The target is the protein-export protein SecB from Gammaproteobacteria.

Target sequence: MAEQKTDGIDTNPVTVALQRVYVKDSSFEAPNSPAIFSGEWRPNVSLNIATKTSELGDGAYEAVLSLTTEAKQGDKTAFLIEVEQAGVFILKGLQAEDLQRALITFCPQQLYPYAREVVADMSTKGGFPALQLQPVNFDAVAAEAIRRQQQEQPAQPDAAPEASH

Starting binder, a 77-residue minibinder: NHHIYFFLVIYIHHYEDEDGNQYLIQVMKLFPEGEEKNIERIENIEIFEKDGELIARGTVIYEDGEEEEMEVPIPVQ

Predicted complex (target, then binder):
């Protein structure tokens, strides 16, 4: 039986590694405590996620996943949490298009569980039930965002830009 | 120094209608470097069904005060 093991790396080796995971910044504000605790806990929750990458050289990149989440009870802010979750990734051997995709999908996808834990921990420390963020499929989100961007490329301003306000 | 290629901004809002039904509304935008802006909130939210999918419609309010009408499918849990 021929040796099945593929000790050979493909002729186009790809390196993908996460060297470091760290929080660059975090904050928690609960402007309406303790009064907010008197009400029923049925918060409206919103979450902003922003991704940013910086090239460090030699195939290394810093990816930062910024999460801002606000929980409102009625019209009052129960808490506001901000987290900048970062990681240093080694990404080598990728074509430019694949590299760009990895930076806005794969990298934040690896960081998101860490950021979710920070949010849950901080909300609990604020005296609230732990806020457990739902999973996010960054690949699906980016694919849809790219698709929509391509559909609006024909810049045709027969009228004023849409800005409806 | 650094190069910033693209910014992916995702806004996720837990919405409860008058009947107590809960929905997860997800809006995403891809910005070129230097043009990114966060979504502050969504107003005038309507939920309706289209072709077997739930759709959220509303007015997106950006941090700079700009407004945009949007329709997005509501993701499956």
């Amino acid at each position: 039986m021929a040796e099945q093991k593929t000790d050979g790396i493909d002729t186009n080796p790809v390196t993908v590694a996460l060297q470091r995971v760290y929080v660059k910044d975090s904050s928690f504000e609960a402007p309406n405590s303790p009064a907010i605790f008197s009400g029923e806990w049925r918060p409206n929750v919103s979450l902003n996620i922003a991704t940013k990458t910086s090239e460090l050289g030699d195939g290394a990149y810093e990816a930062v996943l910024s999460l801002t989440t606000e929980a409102k009870q009625g019209d009052k802010t129960a808490f506001l949490i901000e987290v900048e979750q970062a990681g240093v990734f080694i990404l080598k051997g990728l074509q430019a298009e694949d590299l760009q995709r990895a930076l806005i999908t794969f990298c934040p996808q690896q960081l998101y569980p860490y950021a979710r834990e920070v949010v849950a921990d901080m909300s609990t420390k604020g005296g609230f039930p732990a806020l457990q963020l739902q999973p996010v499929n960054f690949d699906a989100v980016a694919a849809e965002a790219i698709r929509r961007q391509q559909q609006e490329q024909p810049a045709q301003p027969d009228a004023a830009p849409e800005a409806s306000h | 120094n650094h190069h910033i290629y693209f910014f992916l901004v995702i806004y996720i809002h837990h919405y409860e209608d008058e009947d107590g039904n809960q929905y997860l509304i997800q809006v995403m935008k891809l910005f070129p470097e230097g043009e990114e802006k966060n979504i502050e909130r969504i107003e005038n939210i309507e939920i309706f069904e289209k072709d077997g999918e739930l759709i959220a419609r509303g007015t997106v309010i950006y941090e700079d005060g700009e407004e945009e009408e949007m329709e997005v499918p509501i993701p499956v849990q």

Every structure and outcome here reflects a computer model's view of the interface, and none is a laboratory measurement.

What happens when the starting binder takes F6→Y, G20→A and E67→D? The combination is predicted to be deleterious. These strand mutations add a hydroxyl, add a methyl group and shorten an acid. Neither version is placed reliably on SecB, so contacts cannot explain the decline. The start remains the parent sequence, the best design so far and the basis for each trial.

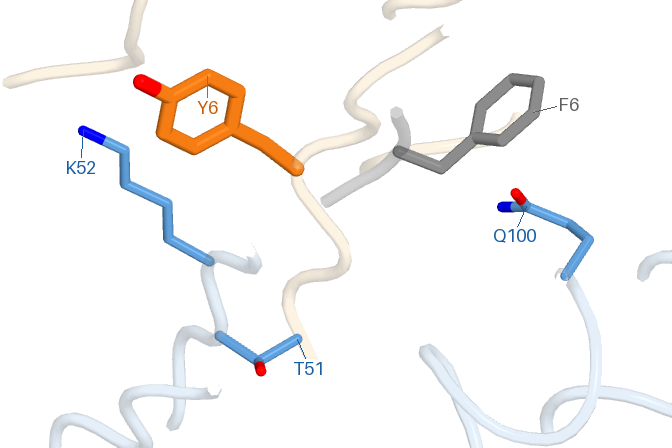
F6→Y is shown with target T51, K52 and Q100, with the old side chain gray, the new one orange and target residues blue. Here and below, any dashes link polar atoms that lie close in one sampled model; the description keeps to bonds found in a majority of the models.

How does the binder fare with L8→V and E16→R in its first strand and N38→Q in a loop? This set is expected to hurt and is dropped. It shrinks a hydrophobic side chain, reverses a charge and lengthens an amide, but with the binder's position still uncertain, the cause is unclear.

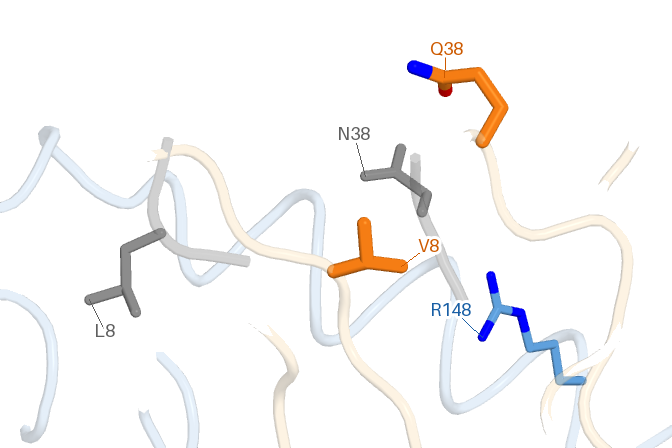
L8→V and N38→Q are shown with target R148, the old binder overlaid on the new pose.

What about the binder mutations I10→V and E69→K, in the first and sixth strands? They are predicted to be neutral. The smaller side chain and reversed charge leave the binder without a dependable pose, and the parent sequence stays.

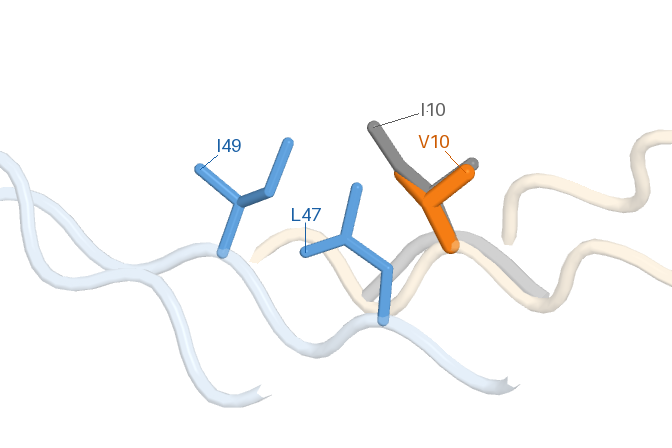
I10→V is shown with target L47 and I49, the old binder overlaid on the new pose.

What do I4→L and Y5→F do in the binder's N-terminal loop? Little change is expected, and neither is kept. Both are conservative mutations that leave the loop hydrophobic, and no convincing interface emerges.

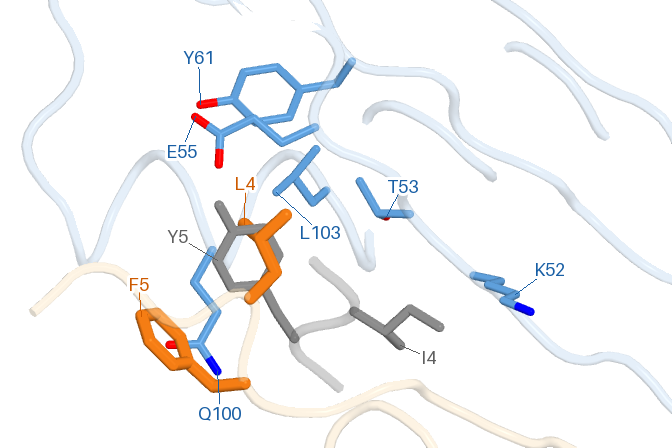
Y5→F and I4→L are shown with target K52, T53, E55, Y61, Q100 and L103.

What follows from I4→K in that loop, with Q26→K in the binder's second strand? The pair is predicted to be strongly beneficial and gives the new parent sequence. The binder now has a well-defined pose, in which its K4 forms a salt bridge with target E55, something isoleucine cannot do. Binder K26 makes no consistent target contact. The salt bridge is a plausible explanation, although this trial does not separate the two mutations.

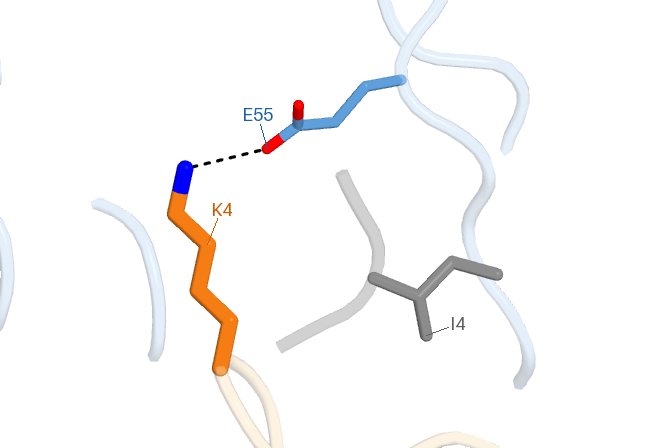
I4→K is shown with target E55, the old binder overlaid on the new pose.

How do Y5→A in the binder's loop and G20→T in its second strand affect the design? They are expected to hurt badly and are discarded. Binder Y5 hydrogen-bonds to target E55 and rests against E55, Q100 and L103, while binder G20 only grazes target R42. After mutation, the pose is no longer reliable. Losing tyrosine's ring and hydroxyl may be responsible, but threonine could also strain a backbone suited to glycine.

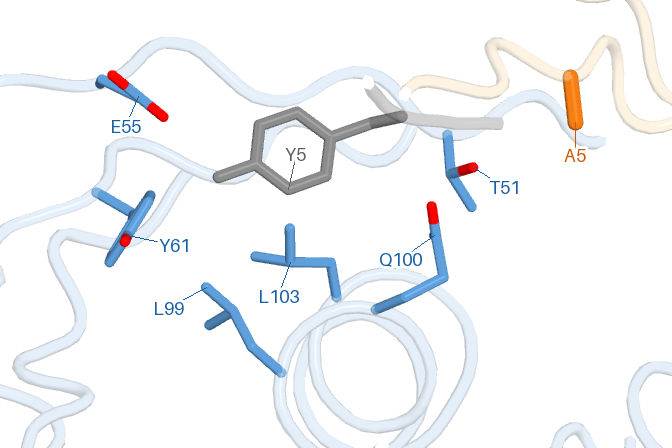
Y5→A, overlaid on the earlier pose, is shown with target E55, Y61, Q100 and L103.

What is the effect of binder F31→I in the second strand and N38→Y in a loop? It is predicted to be deleterious, so the parent sequence stands. Position 31 has no lasting target contact either way, while position 38 moves from target N48 to A50. Binder V9 loses its contact with target A50, binder Y11 its hydrogen bond to target S46, and binder L30 its contact with target A145. The bulky tyrosine may be displacing its neighbors.

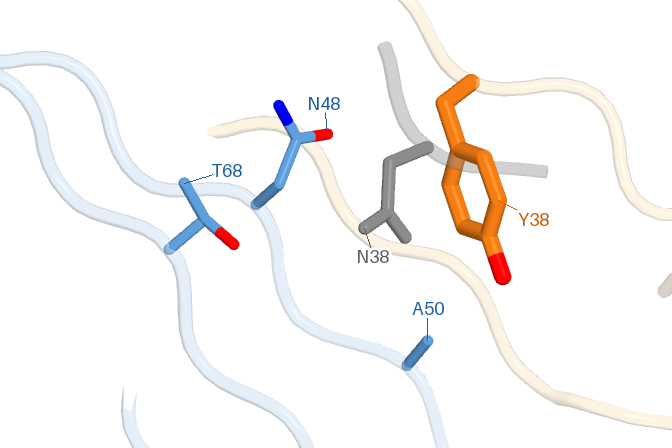
N38→Y is shown with target N48, A50 and T68.

What if the binder trades ring types, with Y5→H in the loop and H14→Y in the first strand? The trade is predicted to be highly deleterious and is not kept. In the parent sequence, Y5 links target E55 with Q100 and L103, and H14 pairs its backbone with target V45. The variant cannot be placed with confidence. Histidine, shorter and more polar, may be unable to do tyrosine's job at position 5, though the mutation at 14 could contribute.

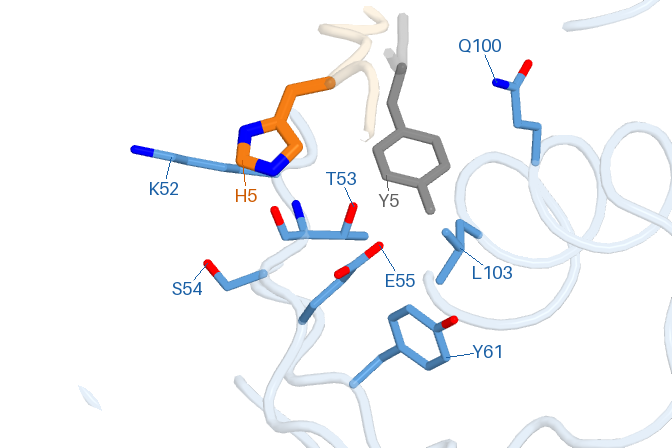
Y5→H is shown with target T53, E55, Y61, Q100 and L103.

How does the binder's first strand respond to L8→F and I10→L? These mutations are expected to hurt severely and are dropped. Binder L8 and I10 form backbone hydrogen bonds with target T51 and I49, joining the two proteins' strands edge to edge. L8 also lies against target V141, and I10 against I49, F138 and V141. The variant has no trustworthy pose, which suggests that side-chain shape matters here as well as hydrophobicity.

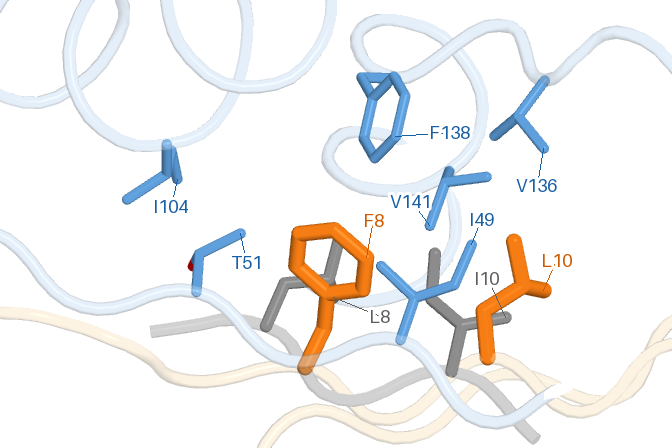
L8→F and I10→L are shown with target I49, T51, I104, F138 and V141.

What comes of F7→Y, H14→N and E16→D along the same binder strand? The set is predicted to be beneficial, and all three are carried forward. Y7 keeps phenylalanine's packing against target T51, K52 and T53 and adds a hydrogen bond to the T53 backbone. N14 retains the pairing with target V45 and gains a bond to target N44. D16 merely brushes N44, giving up the salt bridge between binder E16 and target R42. Elsewhere, binder L30 gains a backbone hydrogen bond to target Q149, while binder V9 leaves target A50. The added hydrogen bonds may outweigh the losses.

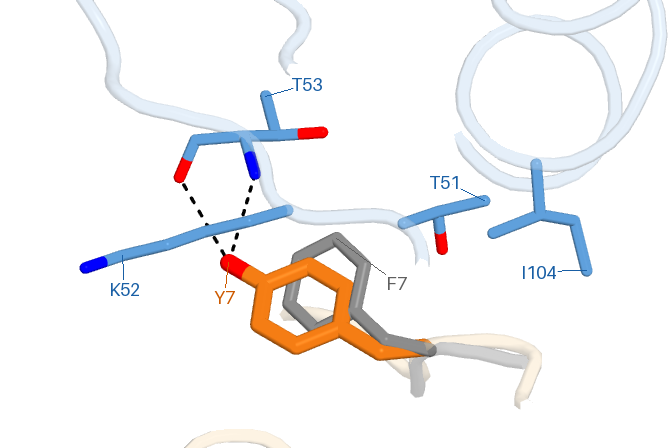
F7→Y is shown with target T51, K52, T53 and I104.

How do Y11→K and H13→E, also in the binder's first strand, fare? They are expected to help and join the parent sequence. Y11 hydrogen-bonds to target S46 and touches S46 and N48, whereas K11 bonds to and lies against N48. E13 rests on S46 without histidine's hydrogen bond. Binder Y5 and M28 gain packing against target Y61 and A145, respectively. However, Y5 stops packing against E55, binder N14 and L30 lose their bonds to target V45 and Q149, and binder E68 nears the like-charged target E152. These mixed changes do not clearly explain the gain.

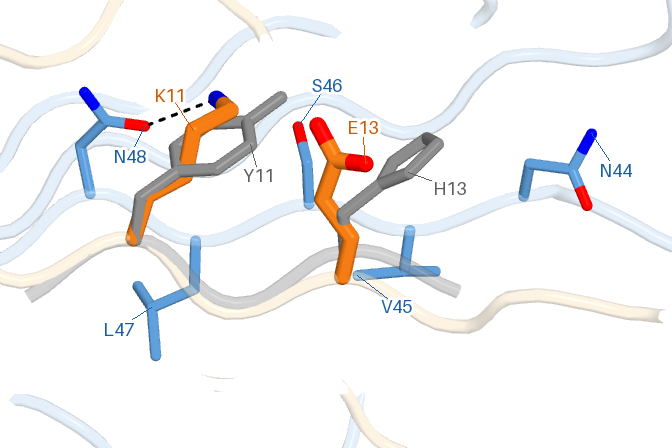
Y11→K and H13→E are shown with target N44, V45, S46, L47 and N48.

What happens with K11→E in the binder's first strand and E68→S in its sixth? The pair is predicted to be strongly deleterious and is set aside. Glutamate cannot donate a hydrogen bond to target N48 as lysine can. Serine removes the possible repulsion from target E152, but also binder E68's salt bridge with target R148. Either loss could explain why the pose becomes uncertain.

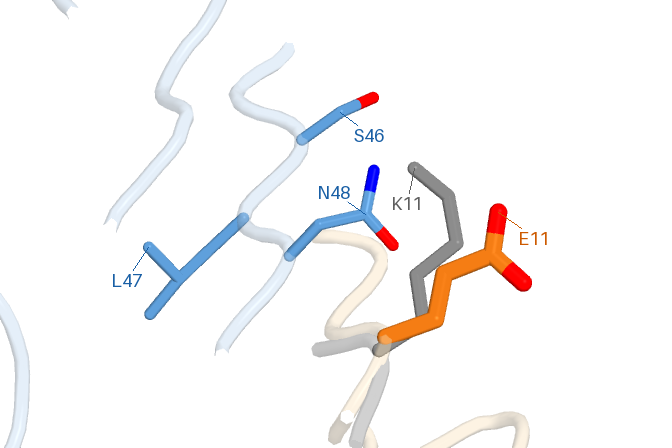
K11→E is shown with target S46, L47 and N48.

What about K4→H in the binder's loop together with M28→K in its second strand? They are expected to hurt greatly, and the parent sequence is retained. Binder K4 pairs with target E55, while binder M28 nestles against V141, E144 and A145 of a target helix and makes a backbone hydrogen bond to R148. No reliable pose survives. Mostly uncharged histidine is probably a poor partner for E55, and lysine would bring charge to a partly nonpolar patch.

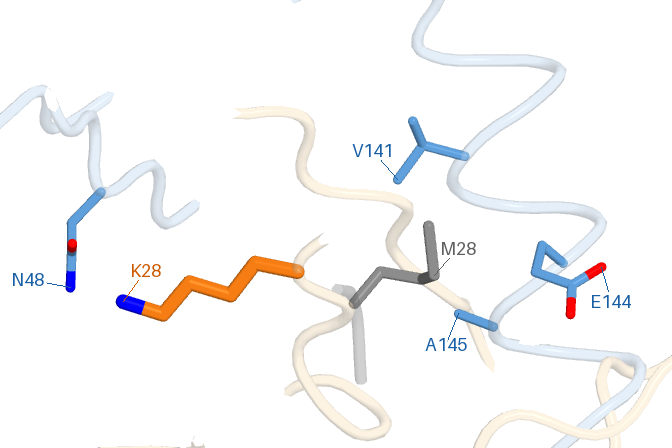
M28→K, overlaid on the earlier pose, is shown with target N48, V141, E144 and A145.

How does the binder respond to Y7→W and L8→R in its first strand? The predicted effect is highly deleterious, and both are dropped. Binder Y7 lies along target T51 to T53, and binder L8 faces target V141 and A142. The variant lacks a dependable pose, perhaps because tryptophan has no hydroxyl for the T53 backbone, or because arginine is too large and polar for leucine's site.

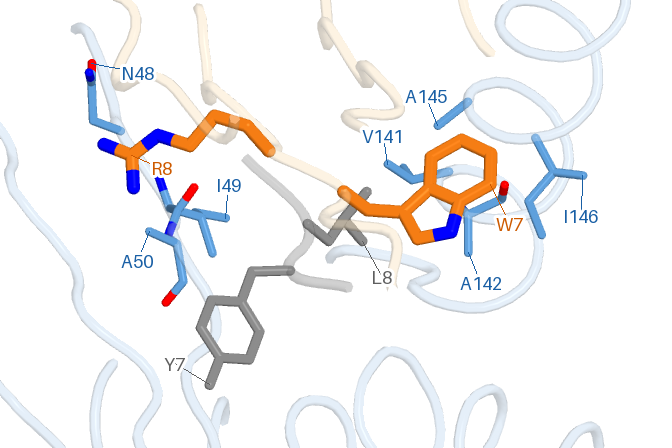
Y7→W and L8→R, overlaid on the earlier pose, are shown with target I49, A50, V141 and A142.

What do L8→F and E68→F do in the binder's first and sixth strands? They are expected to hurt substantially and are not adopted. The pose shifts, with binder F8 meeting target I104 and F138 instead of V141 and A142 and losing the backbone bonds to T51. Binder F68 touches target P161 in place of the R148 salt bridge. Binder F6 and K11 also lose their hydrogen bonds to target Q100 and N48. The new aromatic contacts appear to be poor compensation.

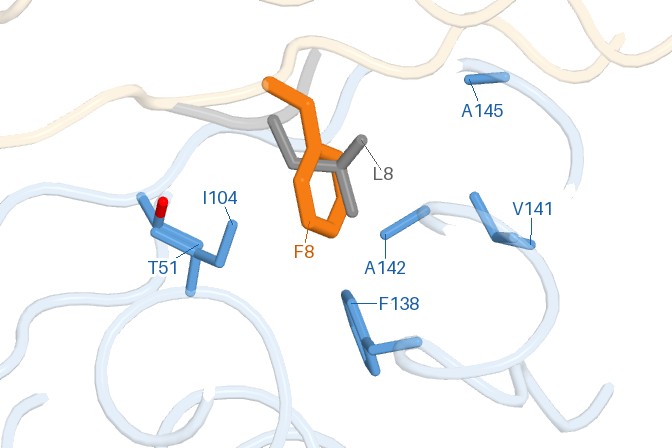
L8→F is shown with target T51, I104, F138, V141 and A142.

What results from L8→K and K11→V in the binder's first strand, with Q22→D in its second? The set is predicted to be severely deleterious, leaving the parent sequence unchanged. Binder Q22 has no regular target contact to lose. The other mutations put a charge toward nonpolar target V141 and A142 and remove the hydrogen-bond donor for target N48. That mismatch may be why the pose becomes unreliable.

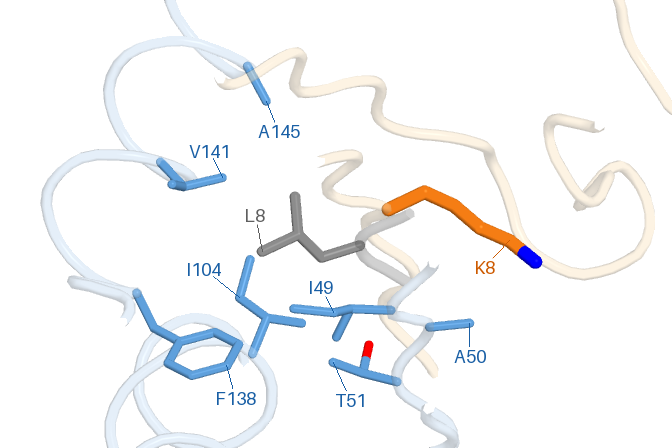
L8→K, overlaid on the earlier pose, is shown with target I49, T51, F138, V141 and A145.

How do the binder loop mutations K4→A and N38→D affect the design? They are expected to hurt considerably and are discarded. A4 loses the salt bridge with target E55 and only skims T51 and K52. D38 hydrogen-bonds to target N48, which N38 only grazed. The binder slides, so its L8 pairs with target I49 rather than T51, and its Y5 loses target E55, Y61 and L103. This suggests that K4 helps keep the strands aligned, although D38 may also encourage the shift.

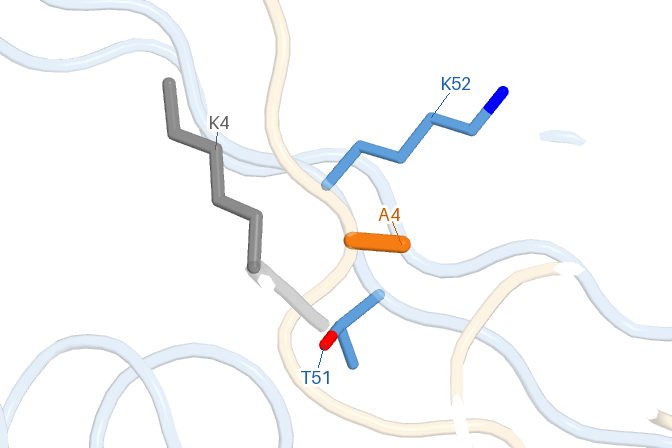
K4→A is shown with target T51 and K52, the old binder overlaid on the new pose.

The best design overall carries I4→K, F7→Y, Y11→K, H13→E, H14→N, E16→D and Q26→K. It is predicted to be far better than the start and has a confidently modelled interface.

Final binder sequence: NHHKYFYLVIKIENYDDEDGNQYLIKVMKLFPEGEEKNIERIENIEIFEKDGELIARGTVIYEDGEEEEMEVPIPVQ

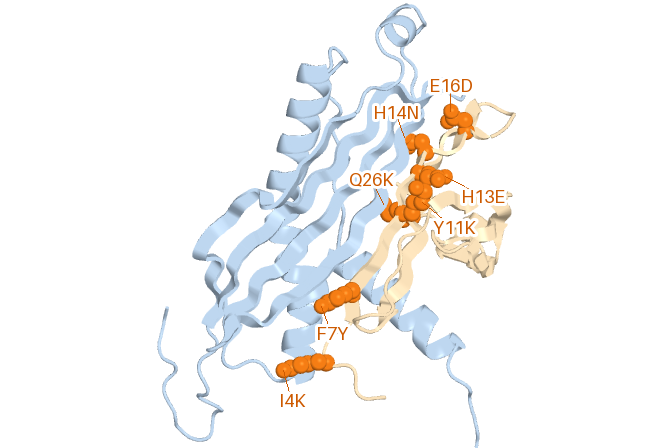
The final complex shows the target in pale blue, the binder in pale orange and the side chains that differ from the start as orange spheres.

Against SecB, the predictions favor a binder strand whose positions 8, 10 and 12 pair through the backbone with target T51, I49 and L47. Those positions suit aliphatic side chains, with L8 facing target V141 and A142, and I10 facing I49, F138 and V141. At the strand's start, the predictions favor lysine at 4 for target E55, tyrosine at 5 for E55, Y61 and L103, and tyrosine at 7 for T51 to T53. Position 11 suits a hydrogen-bond donor for target N48. Along the target helix, hydrophobic binder M28 and L30 cover V141, A145 and I146, and acidic binder E68 pairs with R148.

Since the mutations come in groups, these preferences are inferences. The predictions argue against aromatic or charged residues at binder position 8, lysine at 28, smaller residues at 5, and giving up the salt bridges at 4 and 68.